A nanobody against L-dopachrome isomerase

We start with a 121-residue nanobody that rests its three CDR loops and part of its framework on the L-dopachrome isomerase of Acrobeloides nanus.

The target: MPFVVLTTNIPDNKLPSDLNQSITQFLAGLFNKPAPDFSVIVDAGKRFTIGGTSEPAVMLVIKSIGNYNETANIKYAKEISEFVQKNVGVGNDRCVIHFFPFETSEVSRFGTTIQEYRKNKK

The starting nanobody: QVQLQESGGGLVQAGGSLRLSCAASGRTEDIYSMGWFRQAPGTEREFVAAIYDIGDATYYADSVKGRFTISIDKAKNTVYLQMNSLKPEDTAVYYCAAQVFEGDRDIETYWGQGTQVTVSS

Backbone model:
Amino acid sequence: MPFVVLTTNIPDNKLPSDLNQSITQFLAGLFNKPAPDFSVIVDAGKRFTIGGTSEPAVMLVIKSIGNYNETANIKYAKEISEFVQKNVGVGNDRCVIHFFPFETSEVSRFGTTIQEYRKNKK
Amino acid sequence: QVQLQESGGGLVQAGGSLRLSCAASGRTEDIYSMGWFRQAPGTEREFVAAIYDIGDATYYADSVKGRFTISIDKAKNTVYLQMNSLKPEDTAVYYCAAQVFEGDRDIETYWGQGTQVTVSS
Repeated sequence: MPFVVLTTNIPDNKLPSDLNQSITQFLAGLFNKPAPDFSVIVDAGKRFTIGGTSEPAVMLVIKSIGNYNETANIKYAKEISEFVQKNVGVGNDRCVIHFFPFETSEVSRFGTTIQEYRKNKK
Repeated sequence: QVQLQESGGGLVQAGGSLRLSCAASGRTEDIYSMGWFRQAPGTEREFVAAIYDIGDATYYADSVKGRFTISIDKAKNTVYLQMNSLKPEDTAVYYCAAQVFEGDRDIETYWGQGTQVTVSS
């Protein structure tokens, strides 16, 4: 159940109109998770600086269950930064990514935690 | 552990149809979702369709919406992908995937070995 917030100082009308869909499709393939697991917010036009400057910048916060570890995150950092450069036009030196690992008790869908759903499924 | 066995791939002309099957065995009671991904040579793996255990909710990639239908026979623990109006760009190895609870706190993805679908023009 990944939750994604892409924050940028780039105005909304300067971003690809399908960015939420392209983020979803890209991360579904990268994380090996079905696209319907993803919730994506593109938070554009923000007062946002990296390194004290207002040049174009991106921050991603990506919360996910079960796929984060030291080795995987190295691959994710590289591939997500390349995706951002290609689709948003922001280089890796101005793209910050926060990986937040979650457990099934910390995520809810359908009015229950994922963990409680498992317990009641039997 | 969950084991996934795909079948039904093959060669078909553009505009034709195929039905893929994926039979699950092992800890099938721990399955949270099942679905299909595909990968053509030199490309990244692409999500195709999924069905979730809760509510039997179904979802499709935009590239296949209206042409492909995912369904499940729960008595057989088998998920199907009906692929209609096939196009050459649908040519890929199709992988069945299952998200499976691993204990109380985690979910892990299991994969089948893949089945080749080739659509000739």

Numbering runs sequentially along each chain, without an antibody scheme. The framework and CDR2 cover the target's stretch from Asn32 to Asp37, while all three loops reach the target helix carrying Ile114, Tyr117, Arg118 and Lys121. All structures and binding effects here are computed, with none measured.

Each candidate is built on the best design so far, the template. Replacements are always in the nanobody, and the partners they touch belong to the target.

We begin with Tyr59 to Gln, in CDR2, where the tyrosine lies against Pro36 and hydrogen-bonds to Arg109. Predicted affinity is compromised, and the template stays. No reliable pose emerges, but glutamine probably cannot supply the flat surface that a ring offers proline.

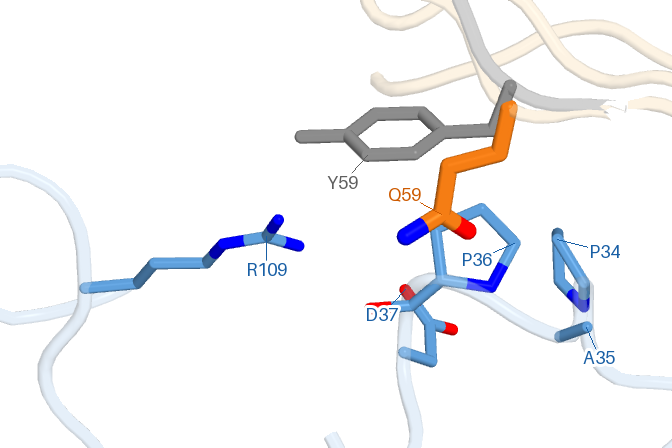
Tyr59 to Gln, overlaid on the earlier pose near target Pro36 and Arg109, with the old side chain gray, the new one orange and the target blue. Throughout, dashed lines are the polar contacts of just the one model drawn; the text goes by what most predictions agree on, which may be fewer bonds.

Next come Gly103 to Val and Arg105 to Phe, in CDR3. The glycine's backbone bonds to Arg118, while the arginine touches Glu103 and pairs backbones with Thr104. Upon these replacements, the complex is predicted to form less readily, so neither is kept. The pose is uncertain. Two hydrophobic side chains may suit this polar patch poorly, though we cannot separate their effects.

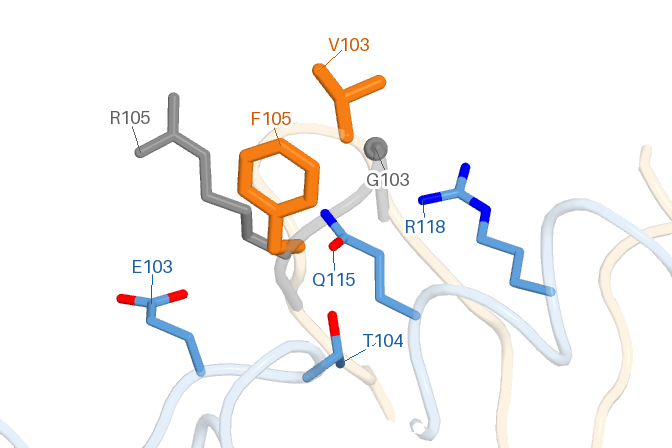
Gly103 to Val and Arg105 to Phe, with target Glu103, Thr104 and Arg118.

In CDR1, Glu29 to Asp shortens a residue whose backbone bonds to Lys121. As far as predicted binding goes, this is neutral, and the template stands. The bond survives, as we might expect when the side chain takes no part in it.

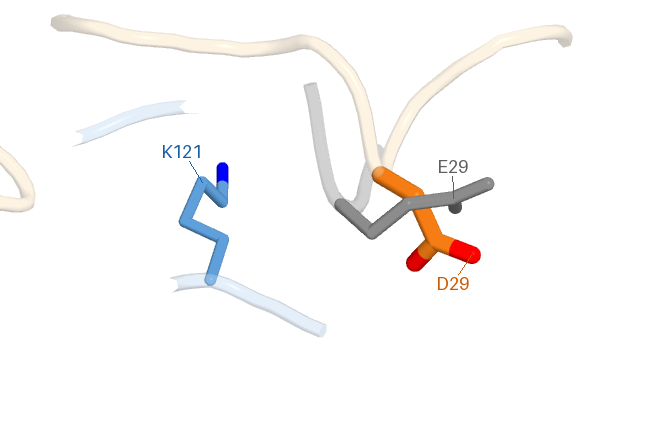
Glu29 to Asp, with target Lys121.

Now take Gly103 to Asn, at the backbone contact with Arg118. Compared with the template, this candidate shows a gain in predicted affinity and becomes the new template. Asparagine keeps the same bond, so the contacts do not explain the gain. It may steady the loop while tolerating a glycine-like turn.

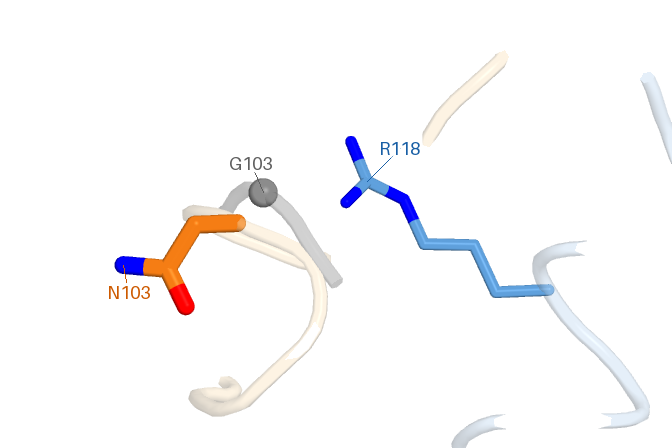
Gly103 to Asn, with target Arg118.

Asp30 to Leu changes a CDR1 residue that forms a salt bridge with Arg118. Modelled affinity is compromised, and aspartate stays. Leucine only grazes Arg118 and Lys121, and the backbone bond from nanobody Glu29 disappears. The arginine seems to want an opposite charge here.

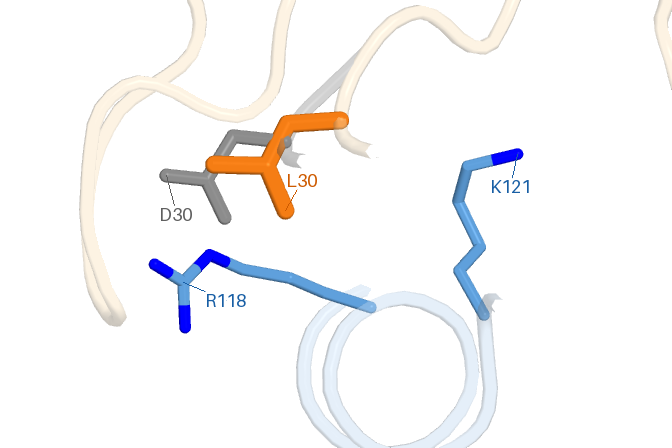
Asp30 to Leu, with target Arg118 and Lys121.

With Arg105 to Lys, we change a residue that pairs backbones with Thr104 and, in this template, forms a salt bridge with Glu103. The complex is predicted to form about as readily, leaving the template unchanged. Lysine keeps the packing and backbone pairing without the bridge, which therefore looks dispensable.

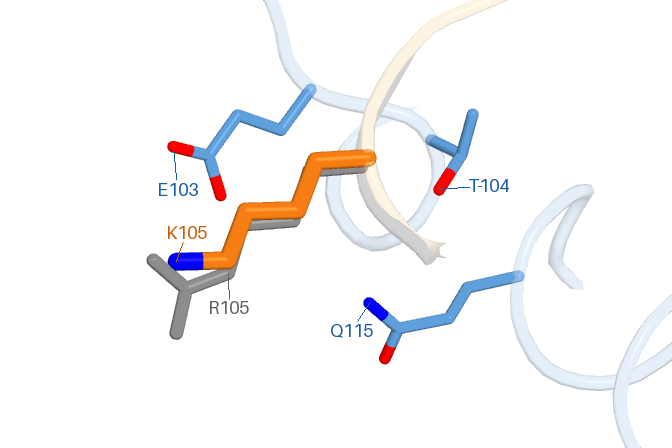
Arg105 to Lys, with target Glu103 and Thr104.

Another CDR3 candidate combines Phe101 to Trp with Thr109 to His. The phenylalanine sits among Thr104, Ile114, Tyr117 and Arg118, and the threonine bonds to the backbone of Asn32. For predicted binding, the pair is detrimental and is set aside. Histidine preserves the threonine's contacts, but tryptophan trades Tyr117 for Ile65, and nanobody Tyr32 loses its hold on the helix. Crowding by the larger ring is plausible, though untested alone.

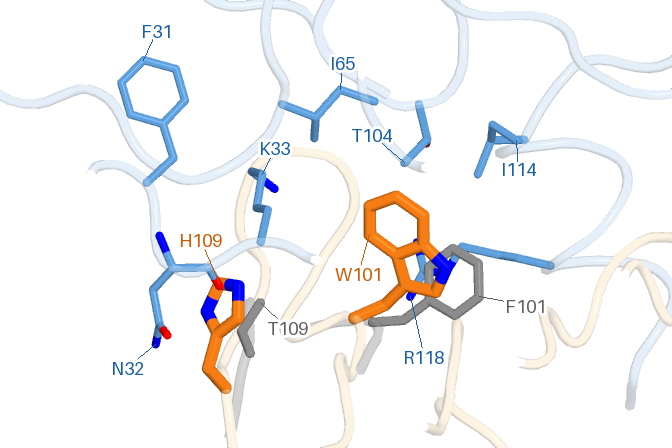
Phe101 to Trp and Thr109 to His, with target Asn32, Ile65, Ile114 and Arg118.

Consider Tyr32 to Glu with Tyr52 to Phe. The first, in CDR1, rests on Ile114 and Tyr117; the second, in CDR2, touches Pro36 and Phe110 and hydrogen-bonds to Asp37 and Arg109. Against the template, we see a loss of predicted affinity, and both tyrosines stay. Glutamate gives up the packing and brings negative charge near Asp37, while phenylalanine cannot make the hydroxyl's bonds. Either could hurt.

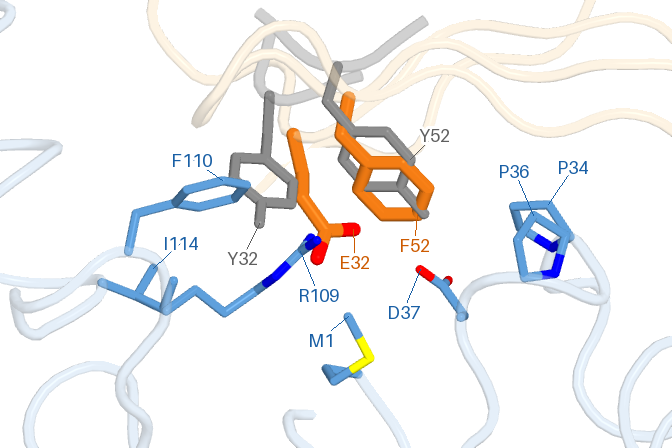
Tyr32 to Glu and Tyr52 to Phe, with target Asp37, Arg109 and Ile114.

Asp104 to Arg reverses a CDR3 charge that pairs with Arg118, at a residue also making backbone hydrogen bonds with Thr104 and Gln115. Computed affinity is compromised, so the template holds. The new arginine still bonds to Thr104, but the other two links vanish, as does the bond from nanobody Asn103 to Arg118. This positively charged helix likely repels it.

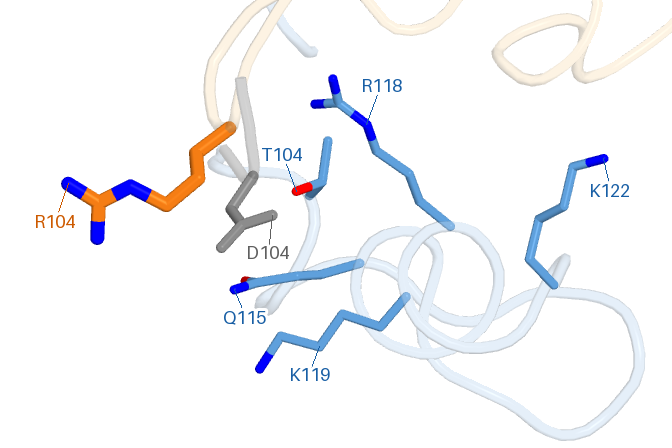
Asp104 to Arg, with target Thr104, Gln115 and Arg118.

In CDR2, we have Ile54 to Val and Ala57 to Gly. Both original residues touch Phe110, and the isoleucine also meets Tyr117 through packing and a backbone bond. With these replacements, the complex is expected to form less readily, and we keep neither. There is no dependable pose to inspect, but both trim hydrophobic surface, and glycine may loosen the loop.

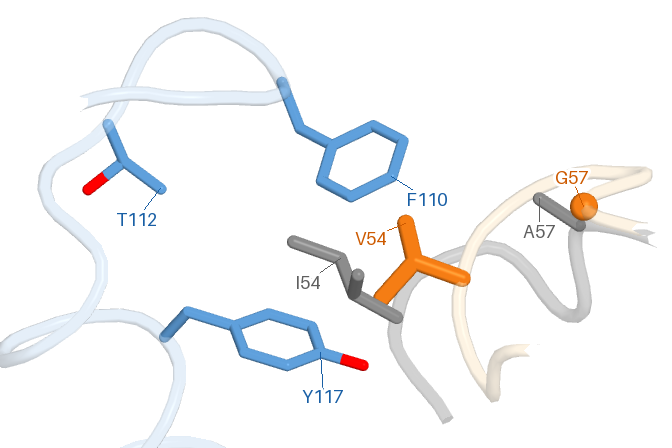
Ile54 to Val and Ala57 to Gly, with target Phe110 and Tyr117.

Tyr52 to Val comes with Thr109 to Asn. The tyrosine spans Pro36, Asp37, Arg109 and Phe110, and the threonine holds Asn32. In terms of predicted binding, the combination is detrimental and is dropped. Asparagine keeps its predecessor's contacts and adds a bond to the backbone of Phe31, whereas valine only brushes Arg109. The missing tyrosine is the likelier cause.

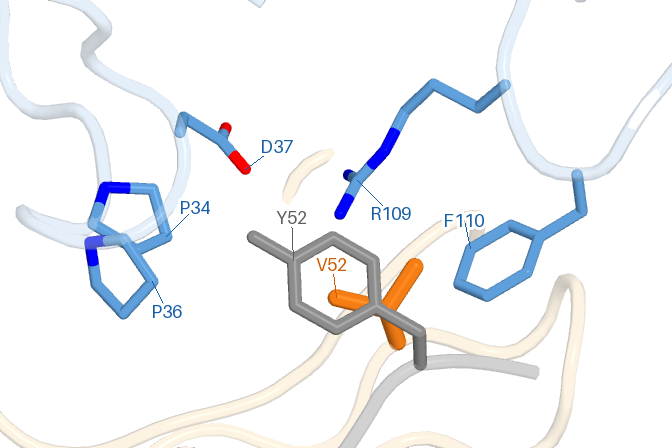
Tyr52 to Val, with target Pro36, Asp37, Arg109 and Phe110.

Tyr32 to Trp enlarges the ring lying on Ile114 and Tyr117. Relative to the template, the candidate gains predicted affinity, and we carry it forward. Tryptophan keeps both partners and also reaches Met1 and Phe110. Its broader face probably fills this hydrophobic patch more completely.

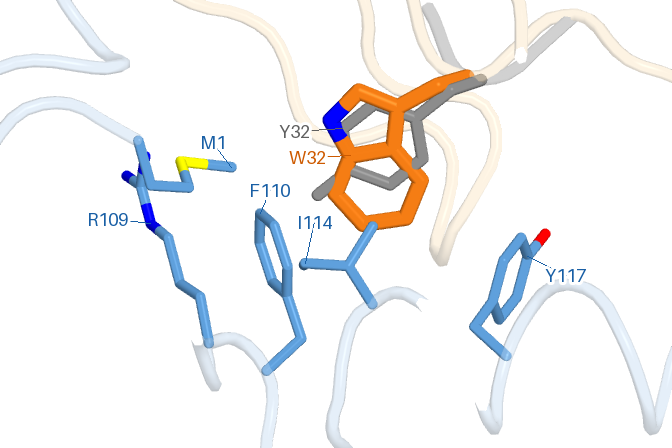
Tyr32 to Trp, with target Met1, Phe110, Ile114 and Tyr117.

Now we combine Ala57 to Pro, Gln99 to Glu and Phe101 to Ile. Here the alanine just skims Phe110, the CDR3 glutamine touches Pro34 and bonds to Asp37, and the phenylalanine contacts Thr104, Ile114 and Arg118. Predicted affinity is improved, and all three enter the template. Proline settles against Phe110 and may stiffen CDR2. Isoleucine retains Ile114 and Arg118, adding a backbone bond to the latter. Glutamate exchanges its hydrogen bond for a like charge near Asp37, so it may simply be a passenger; we cannot apportion the credit.

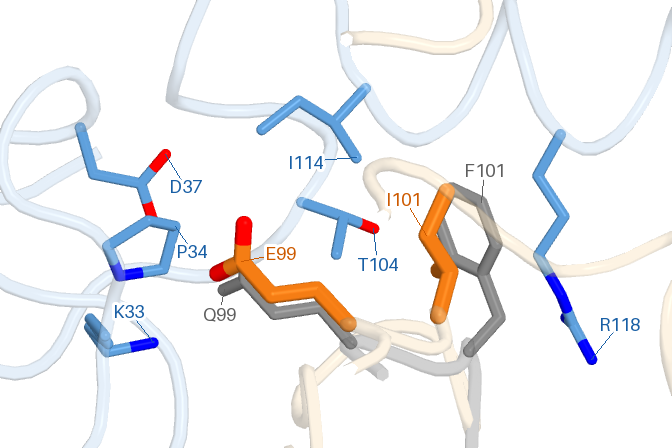
Gln99 to Glu and Phe101 to Ile, with target Pro34, Asp37, Ile114 and Arg118.

Ile31 to Val trims a CDR1 residue whose backbone bonds to Lys121. The modelled complex forms about as readily, and the template is retained. Valine makes only glancing contact with Tyr117 and Lys121, suggesting that the lost bond matters little.

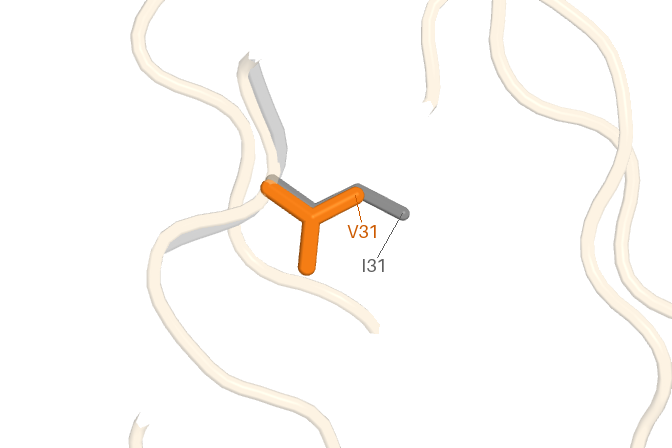
Ile31 to Val, with no target residue close enough to draw.

Here is Tyr52 to Phe on its own. The tyrosine now touches Met1, Pro36, Arg109 and Phe110, and hydrogen-bonds to Arg109 and to Asp37, including its backbone. Where predicted binding is concerned, the replacement is detrimental, and tyrosine remains. The ring keeps most of its packing, but every hydrogen bond goes. That points to the hydroxyl as an anchor.

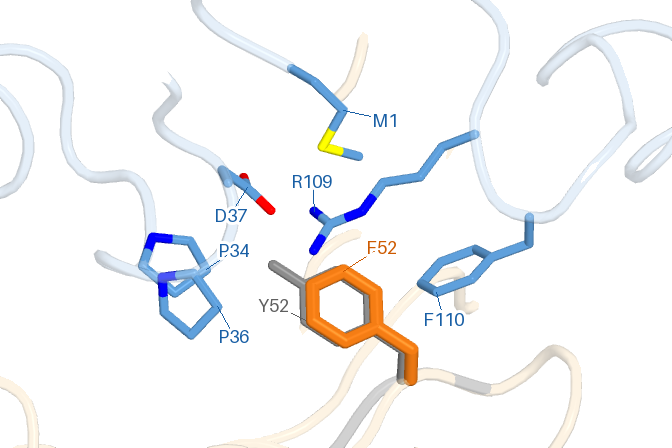
Tyr52 to Phe, with target Pro36, Asp37, Arg109 and Phe110.

Tyr59 to Phe removes the same group from the residue that covers Pro36 and bonds to Arg109. Beside the template, it shows essentially no change in predicted affinity and is not adopted. The bond goes, but the packing stays. Recalling the glutamine result, we can infer that the ring is what counts here.

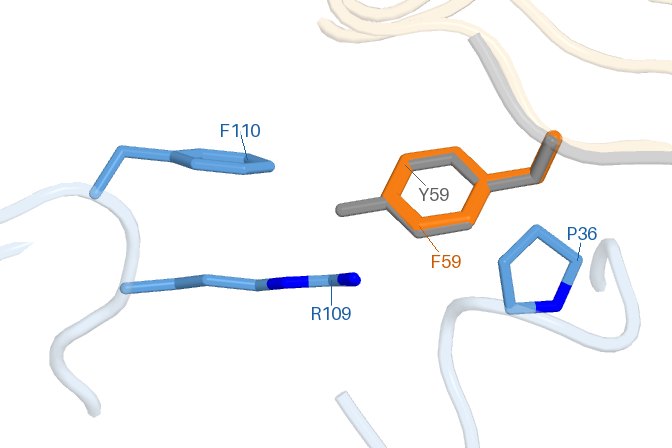
Tyr59 to Phe, with target Pro36 and Arg109.

Take Asp53 to Tyr, in CDR2, with Asp106 to Asn, in CDR3. The first aspartate hydrogen-bonds to Tyr117 and forms a salt bridge with Lys121; the second scarcely reaches Ile65 and Gly66. Computed affinity is improved, making this the template. The tyrosine has little contact with Tyr117, while asparagine rests on Gly66, and nanobody Asp30 and Ile101 add packing on the helix. The contacts explain this only partly, and neither replacement is tested alone.

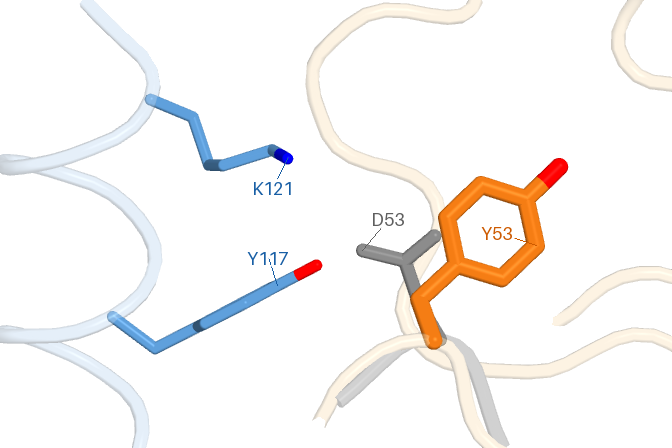
Asp53 to Tyr, with target Tyr117 and Lys121.

Consider Trp32 to Phe, Tyr52 to Lys and Tyr59 to Ser. These rings cover, respectively, the patch around Ile114, the site around Asp37, and Pro36. Upon the three replacements, the complex is predicted to form far less readily, and the template stays. No credible pose is found. Shrinking one ring and removing two probably strips away too much of the interface.

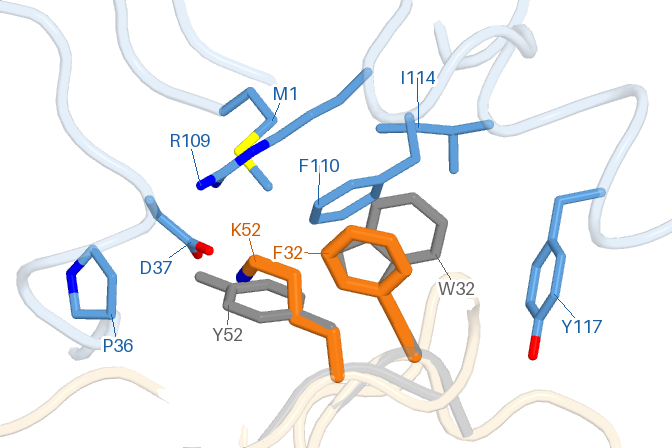
Trp32 to Phe and Tyr52 to Lys, overlaid on the earlier pose near target Met1, Asp37, Phe110 and Ile114.

The best design therefore carries Trp32, Tyr53, Pro57, Glu99, Ile101, Asn103 and Asn106. Its modelled interface is confident, and it is predicted to bind far better than the starting nanobody.

Its sequence: QVQLQESGGGLVQAGGSLRLSCAASGRTEDIWSMGWFRQAPGTEREFVAAIYYIGDPTYYADSVKGRFTISIDKAKNTVYLQMNSLKPEDTAVYYCAAEVIENDRNIETYWGQGTQVTVSS

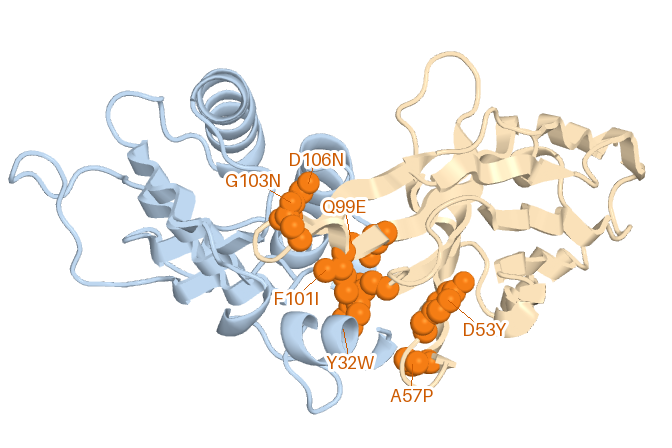
The final complex, with the target pale blue, the nanobody pale orange and the side chains that differ from the start as orange spheres.

So what does this target want? The predictions favor a broad aromatic at nanobody position 32, with tryptophan covering target Met1, Phe110, Ile114 and Tyr117. They favor tyrosine at 52, its hydroxyl reaching target Asp37, and a ring at 59 over target Pro36, where the hydroxyl is optional. Nanobody Asp30 and Asp104 suit the region around target Arg118, and asparagine is preferred to glycine at 103. Less certainly, since they are tested only in combinations, Ile54, Pro57 and Ile101 supply suitable hydrophobic packing.

Conservative replacements at nanobody positions 29, 31 and 105 appear tolerated. The predictions argue against losing the rings at 32, 52 and 59, trimming the CDR2 side chains that face target Phe110, and removing or reversing the negative charges beside target Arg118.